Client: The target is an Acinetobacter integrase DNA-binding domain-containing protein, possibly one domain of it: MPKKVISLTDSKIKAFLREIKSSNPNGLDKDIRLSDRDGLNLLIRKNGTVMWRFDYTRPISKKRNTMSIGIYPEISLAKAREYKDQFRALVAQGKDPQQEKLGIEEKERIKQENTFKVVAELYKSKQKLAPAAVAPMF

The starting nanobody, numbered sequentially, is: QVQLVESGGGLVRTGGSLRLSCAASGSLPDDNIAKWYRQAPGLQREWIATIFFNGYVNYASSVEGRFTGSRENEETVYLYLNNLEPEDTAVYYCEVFEADTERTYWGQGTQVTVSS

Structure prediction before any mutation:
């Protein structure tokens, strides 16, 4: 039978990591990529960090891009596939998953900054009601 | 069930080259990890190379730079032997490990003889 695109399993990942560790007792000489499918891959770094990534084509610019998903095994294969499917759905809608993520992070940063500004303005208002509170002096 | 067949051994002069093949006689899953070993007369079996299912290859220091492992497909792997020396004379064995079943397969070996 012709073979399909290779998909990972927990046993494939465990066997790969066990064999790579035993064959490189002094550490790796380069980063190693282990592909699942639809752009999901596991990156094994020289420093021993193992992380999930998603490779895709940006929907507008048509340039290739890679996003981080999270650290293996904290993020399981099943969970990594769920995130990948969510990102693929965004790409199918013409949205860039990385820009969508950065947009969310920017909105949260602005919210945090506005909260800080509100607290600072309240503090300044209390200082204006007290003698000499406007200047660092009384 | 699955049988592995090594081939490509033979007699070669010092400095020569050979290509060893390891082919499965049946269907193998795409998840296999292939290894090459060799055993010279009176010596213990020596690990040579590991060929992973993603194409990554790890080599023993004794052969790094002279030998090259590669995979054509899931059922066929190669070991290119370059700059051969008499101490490379051995029977070369292929081992295949299936990750999902934890089954291991061995070939019967192929003789490599390097004359001075």
């Amino acid at each position: 039978m012709p073979k399909k695109v290779i998909s990972l399993t927990d046993s494939k990942i465990k066997a790969f990591l066990r064999e790579i560790k035993s064959s490189n007792p002094n550490g790796l000489d380069k980063d190693i990529r282990l592909s699942d499918r639809d752009g999901l891959n596991l990156l094994i770094r020289k420093n021993g960090t193992v992380m999930w990534r998603f490779d895709y084509t940006r929907p507008i610019s048509k340039k290739r891009n890679t996003m981080s998903i999270g650290i293996y095994p904290e993020i399981s294969l099943a969970k990594a596939r769920e995130y990948k499917d969510q990102f693929r759905a965004l790409v199918a809608q013409g949205k860039d998953p990385q820009q969508e993520k950065l947009g969310i992070e920017e909105k949260e940063r602005i919210k945090q900054e506005n909260t800080f500004k509100v607290v600072a303005e309240l503090y300044k208002s209390k200082q204006k009601l007290a003698p000499a509170a406007v200047a660092p002096m009384f | 069930q699955v049988q592995l067949v090594e081939s490509g051994g033979g007699l070669v002069r010092t400095g020569g080259s050979l290509r060893l093949s390891c082919a499965a006689s049946g269907s193998l899953p795409d998840d296999n990890i292939a290894k090459w070993y060799r055993q010279a007369p009176g010596l213990q079996r020596e690990w040579i190379a590991t060929i992973f299912f993603n194409g990554y290859v790890n080599y023993a220091s004794s052969v790094e730079g002279r030998f090259t492992g590669s995979r054509e497909n899931e059922e066929t792997v190669y070991l290119y032997l370059n700059n051969l020396e008499p101490e490379d004379t051995a029977v070369y064995y292929c081992e295949v490990f299936e990750a999902d079943t934890e089954r291991t397969y061995w070939g019967q070996g192929t003789q490599v003889t390097v004359s001075s």

Consultant: Every structure and outcome here is a computed prediction, with nothing measured in a lab.

Client: What does K35->Y do to the binder?

Consultant: Predicted affinity falls sharply. K35, in CDR1, forms a salt bridge with target E19, and the mutant has no reliable placement on the target. Neutral tyrosine cannot replace that charge pair, which probably explains the loss. The starting design remains the template, the best so far.

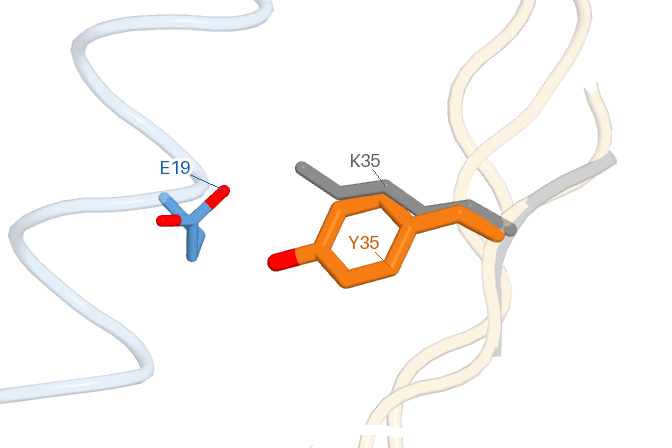
K35->Y beside target E19, with the old side chain gray, the new one orange and target residues blue. Here and below, any dashes link polar atoms that lie close in one sampled model; the discussion ignores those that don't recur across predictions.

Client: What about L28->F with D100->E?

Consultant: This is a better predicted binder and becomes the template. Position 28 in CDR1 makes no consistent contact before or after. In CDR3, the longer E100 keeps the hydrogen bond to target T9 and also rests against it. That extra reach may help, though neither mutation is tested alone.

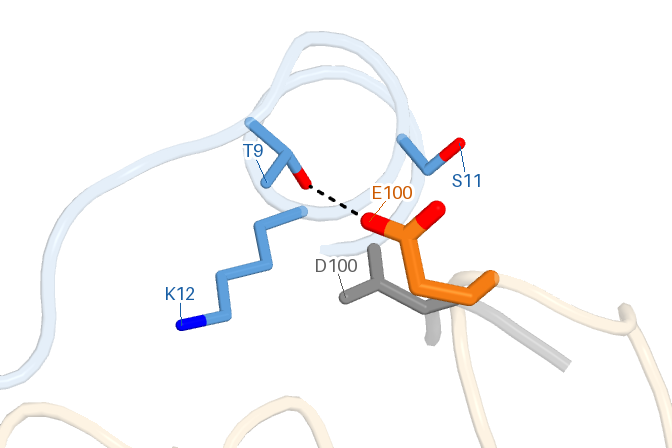
D100->E with target T9, S11 and K12.

Client: And D31->N, T50->F and N58->T?

Consultant: They are predicted to be strongly deleterious and are dropped. In the template, CDR1's D31 lies against target K12, while in CDR2, T50 grazes target E19 and S23, and N58 hydrogen-bonds to the S23 backbone. The mutant's placement is uncertain, so lost charge, crowding and a broken hydrogen bond are all possible causes.

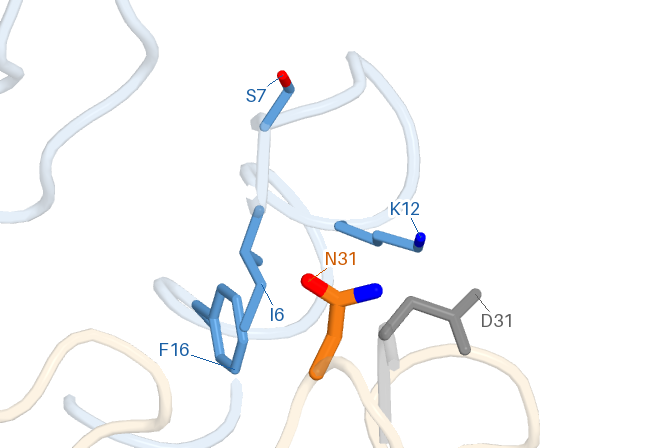
D31->N with target I6, S7, K12 and F16.

Client: How does F52->Y with Y56->K fare?

Consultant: It is a much poorer predicted binder, so the template stays. These CDR2 rings cover a largely hydrophobic patch: F52 meets target F16, E19 and I20, and Y56 meets target I20, K30 and I32. No dependable complex emerges for the mutant. Lysine may cover that patch badly and repel target K30, but its effect is not isolated.

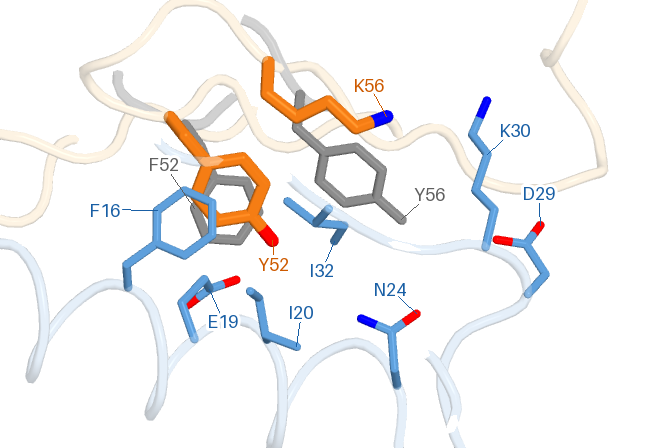
F52->Y and Y56->K with target F16, E19, I20, K30 and I32.

Client: What of F53->W, Y56->F and N58->Q, all in CDR2?

Consultant: The set is predicted to be neutral and is not kept. W53 retains target K12 and F16 but loses L34, and F56 retains target I20 and I32 but loses K30. Binder N54 also loses its contacts. Q58 still hydrogen-bonds to target S23 and now touches I20, so gains may offset losses.

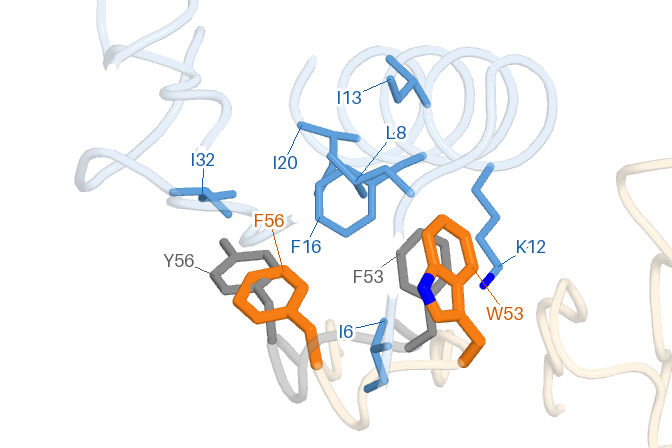
F53->W and Y56->F with target K12, F16, I20 and I32.

Client: And F52->V, F53->D and Y56->R?

Consultant: Predicted affinity falls steeply, with no trustworthy pose, and the template stands. The three rings cover target F16, I20, I32 and L34. Replacing them with one small and two charged side chains plausibly removes much of the hydrophobic contact.

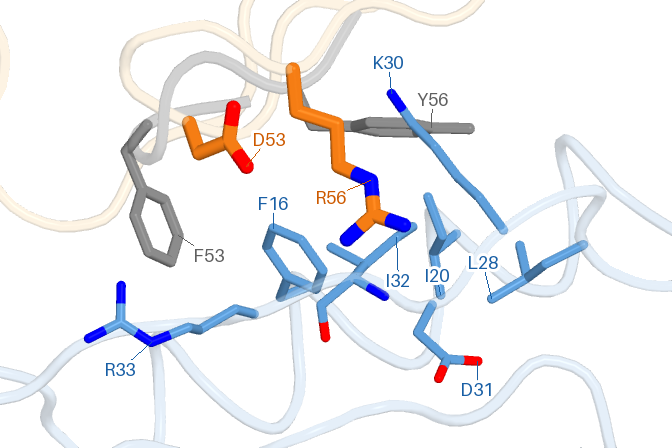
Y56->R and F53->D, overlaid on the template's pose, with target F16, I20, K30 and I32.

Client: What does N58->E do alone?

Consultant: Predicted affinity rises, and E58 joins the template. Where asparagine bonds to the backbone of target S23, glutamate hydrogen-bonds to both S23 and N24. A longer side chain with two accepting oxygens seems to suit this polar spot, even though binder E100 stops resting against target T9.

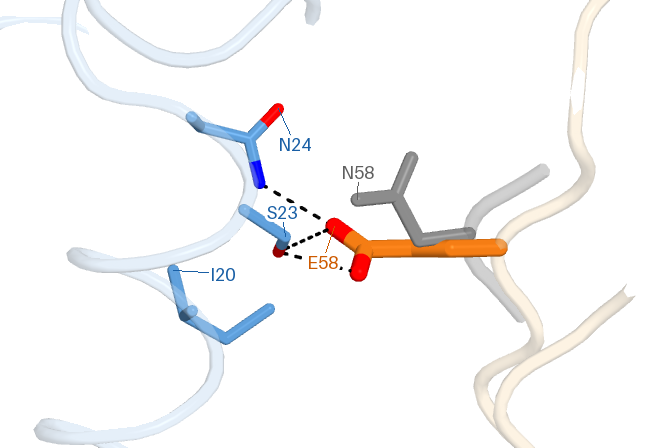
N58->E with target I20, S23 and N24.

Client: How about D31->I, Y56->E and E100->D?

Consultant: This much poorer predicted binder is set aside. In the template, D31 touches target K12, Y56 spans target I20, K30 and I32, and E100 now touches and hydrogen-bonds to target S11. The mutant cannot be placed reliably. Losing an acid beside lysine, putting charge on a hydrophobic patch and shortening a hydrogen-bonding side chain could each contribute.

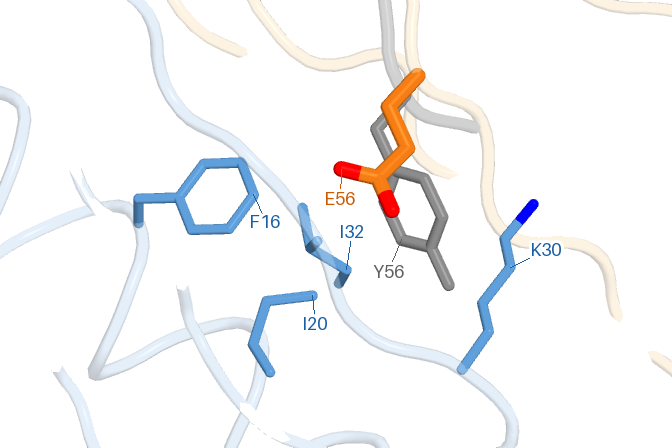
Y56->E, overlaid on the template's pose, with target F16, I20, K30 and I32.

Client: What happens with F53->M?

Consultant: It is predicted to be deleterious, so F53 stays. The template's ring sits against target L8, K12 and F16, whereas the mutant adopts another pose, with M53 against target Q99. Flexible methionine is hydrophobic too, so the ring's shape may be what holds the original arrangement.

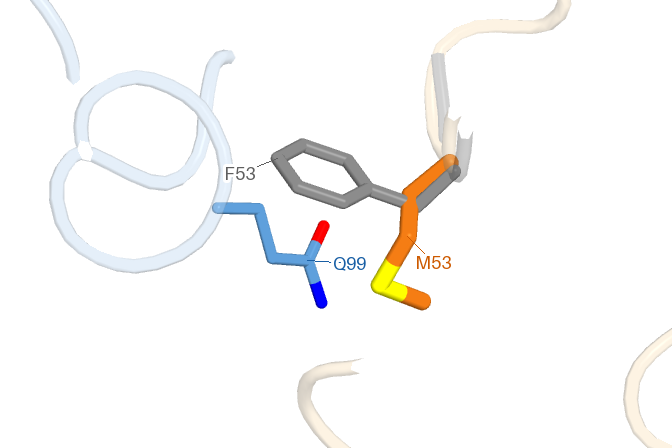
F53->M with target Q99, the old binder overlaid on the new pose.

Client: And K35->L, Y56->A and F97->R?

Consultant: Predicted affinity falls a long way, and none is kept. Although the mutant's pose is unresolved, leucine cannot form the salt bridge to target E19, and alanine offers little to target I20, K30 and I32. CDR3's F97 only brushes target A15 and R18, but arginine there might repel R18.

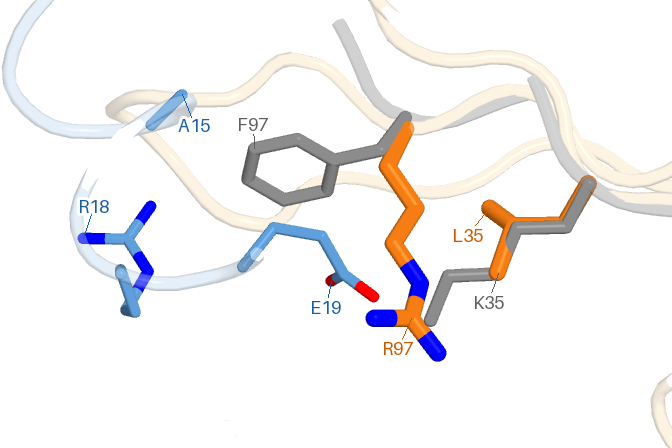
F97->R and K35->L, overlaid on the template's pose, with target A15, R18 and E19.

Client: What about T50->I with F53->Y?

Consultant: The pair is predicted to be strongly deleterious, leaving the template unchanged. T50 only skims target E19, F53 nestles against target L8, K12 and F16, and the mutant finds no convincing placement. The added hydroxyl may fit that niche poorly, or isoleucine may crowd its surroundings.

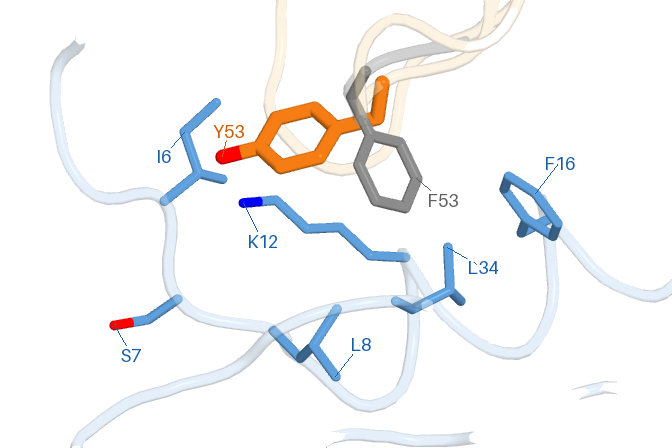
F53->Y, overlaid on the template's pose, with target L8, K12, F16 and L34.

Client: And F53->P?

Consultant: It is a far poorer predicted binder, without a reliable pose, and is discarded. Proline probably cannot replace the ring against target L8, K12 and F16, and its constrained backbone may distort CDR2.

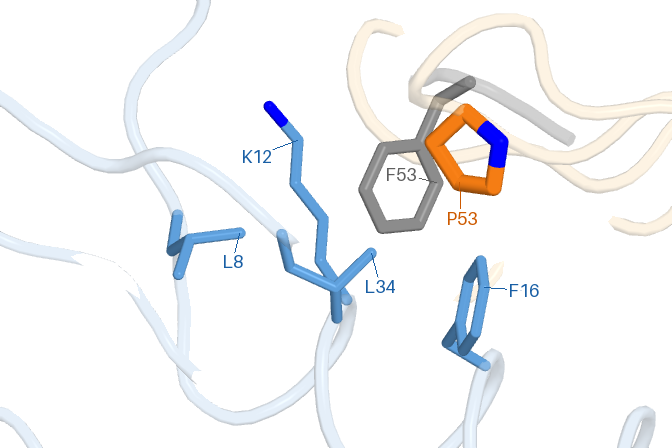
F53->P, overlaid on the template's pose, with target L8, K12, F16 and L34.

Client: How do F28->L, F52->Y and G55->Y fare?

Consultant: Predicted affinity rises greatly, making this the template. Position 28 returns to leucine, still without consistent contact. Y52 keeps target F16, E19 and I20, while Y55 in CDR2 reaches target K3, where glycine has no stable partner. Binder Y56 gains target F16, as binder N54 loses both that contact and its hydrogen bond to the target R33 backbone. The new ring may usefully widen the interface, but no mutation can be credited alone. Y52's acceptance here also suggests that Y56->K is the problem in the earlier pair.

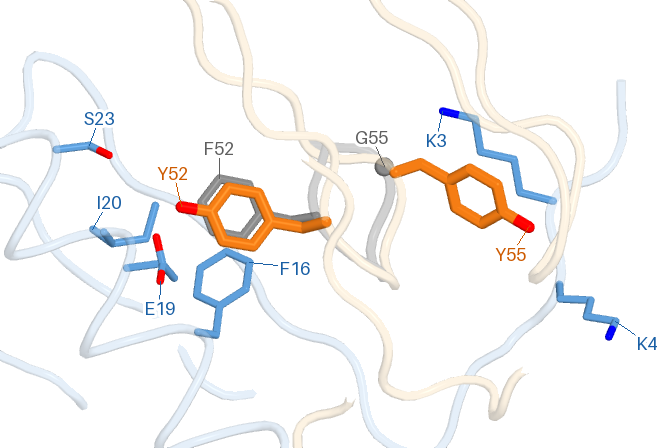
F52->Y and G55->Y with target K3, K4, F16, E19 and I20.

Client: What of E58->L with E100->R?

Consultant: Predicted affinity falls heavily, so both glutamates stay. E58 hydrogen-bonds to target S23 and N24, and E100 to target S11, but the mutant's contacts are uncertain. Leucine's side chain cannot hydrogen-bond, and arginine brings positive charge near target K12, so either could be responsible.

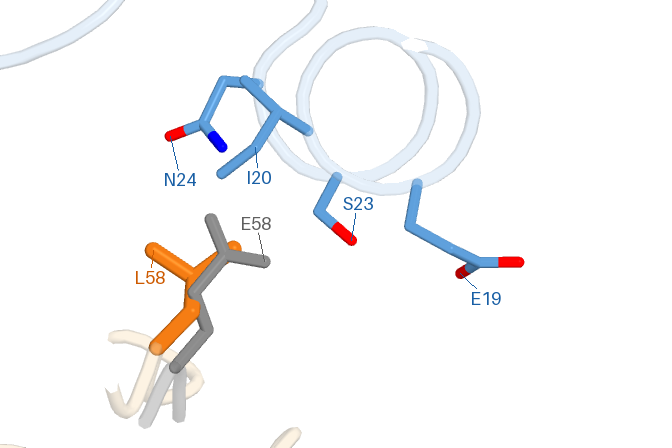
E58->L with target E19, I20, S23 and N24.

Client: And D31->E, K35->R and Y56->I?

Consultant: Together they are predicted to be highly deleterious and are not adopted. The template has D31 against target K12, K35 paired with target E19, and Y56 across target F16, I20, K30 and I32. The mutant preserves the charges yet has no credible pose, suggesting that length or shape matters at one or more of these sites.

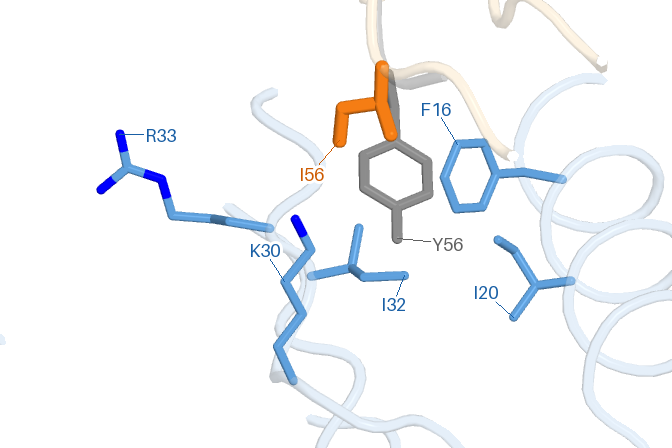
Y56->I, overlaid on the template's pose, with target F16, I20, K30 and I32.

Client: What does Y52->N do?

Consultant: It gives a much poorer predicted binder with no settled placement, so Y52 remains. Small, polar asparagine presumably cannot cover target F16, E19 and I20 as either phenylalanine or tyrosine does.

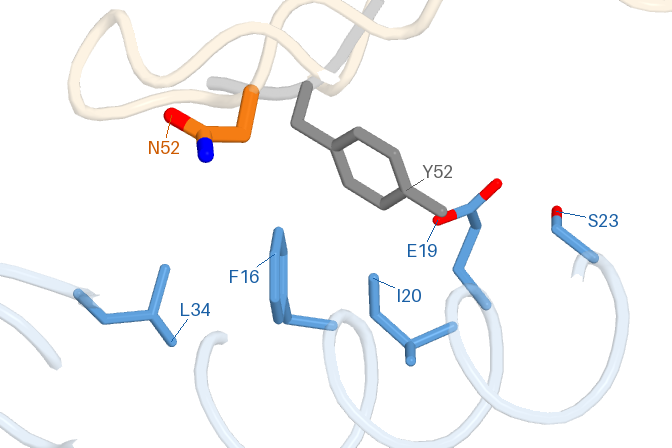
Y52->N with target F16, E19, I20, S23 and L34.

Client: How about D30->T, F53->V and Y56->F?

Consultant: Predicted affinity falls sharply, and the template holds. CDR1's D30 touches target I6 and forms a salt bridge with target K12, F53 meets target K12 and F16, and Y56 covers the patch around target I20. The mutant cannot be positioned with confidence. Since F56 also appears in a neutral mutant, the lost charge at 30 or ring at 53 seems the likelier cause.

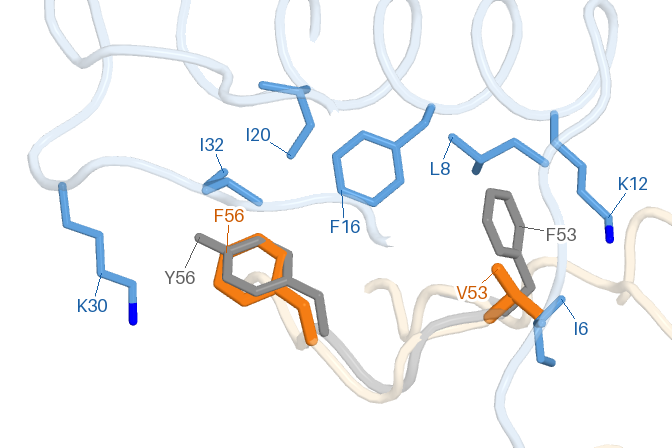
Y56->F and F53->V, overlaid on the template's pose, with target K12, F16, I20, K30 and I32.

Client: Which design is best overall?

Consultant: The template carrying F52->Y, G55->Y, N58->E and D100->E is a far better predicted binder than the start, with a confidently modelled interface: QVQLVESGGGLVRTGGSLRLSCAASGSLPDDNIAKWYRQAPGLQREWIATIYFNYYVEYASSVEGRFTGSRENEETVYLYLNNLEPEDTAVYYCEVFEAETERTYWGQGTQVTVSS

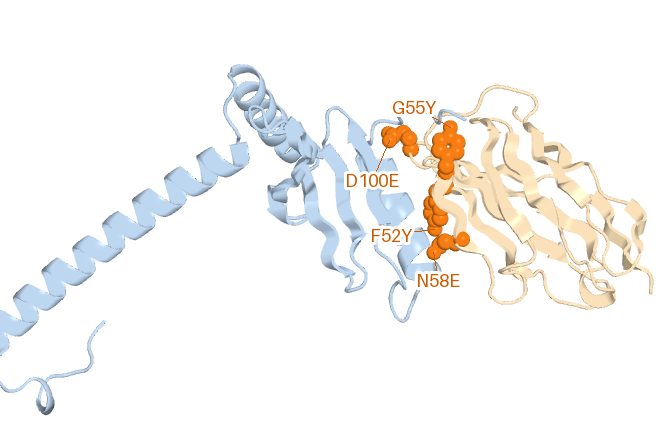
The final complex, with the target pale blue, the binder pale orange and side chains that differ from the start as orange spheres.

Client: What does this target want from a binder?

Consultant: The predictions favor an aromatic CDR2 over target helix residues F16 and I20 and strand residue I32. That means phenylalanine or tyrosine at binder position 52, phenylalanine at 53 and tyrosine at 56. Tyrosine at 55, reaching target K3, belongs to the largest gain, though its share is unknown.

Around this core, they favor matched polar partners: binder K35 for target E19, binder D30 and D31 beside target K12, binder E58 for target S23 and N24, and binder E100 for target S11. Of these, only K35 and E58 have support from single mutations. The binder's framework E74 also pairs with target K4, but is never varied.

They disfavor shrinking the rings at 52, 53 and 56 or replacing them with charges, substituting K35, and removing the surrounding acids, although much of that evidence comes from combined mutations.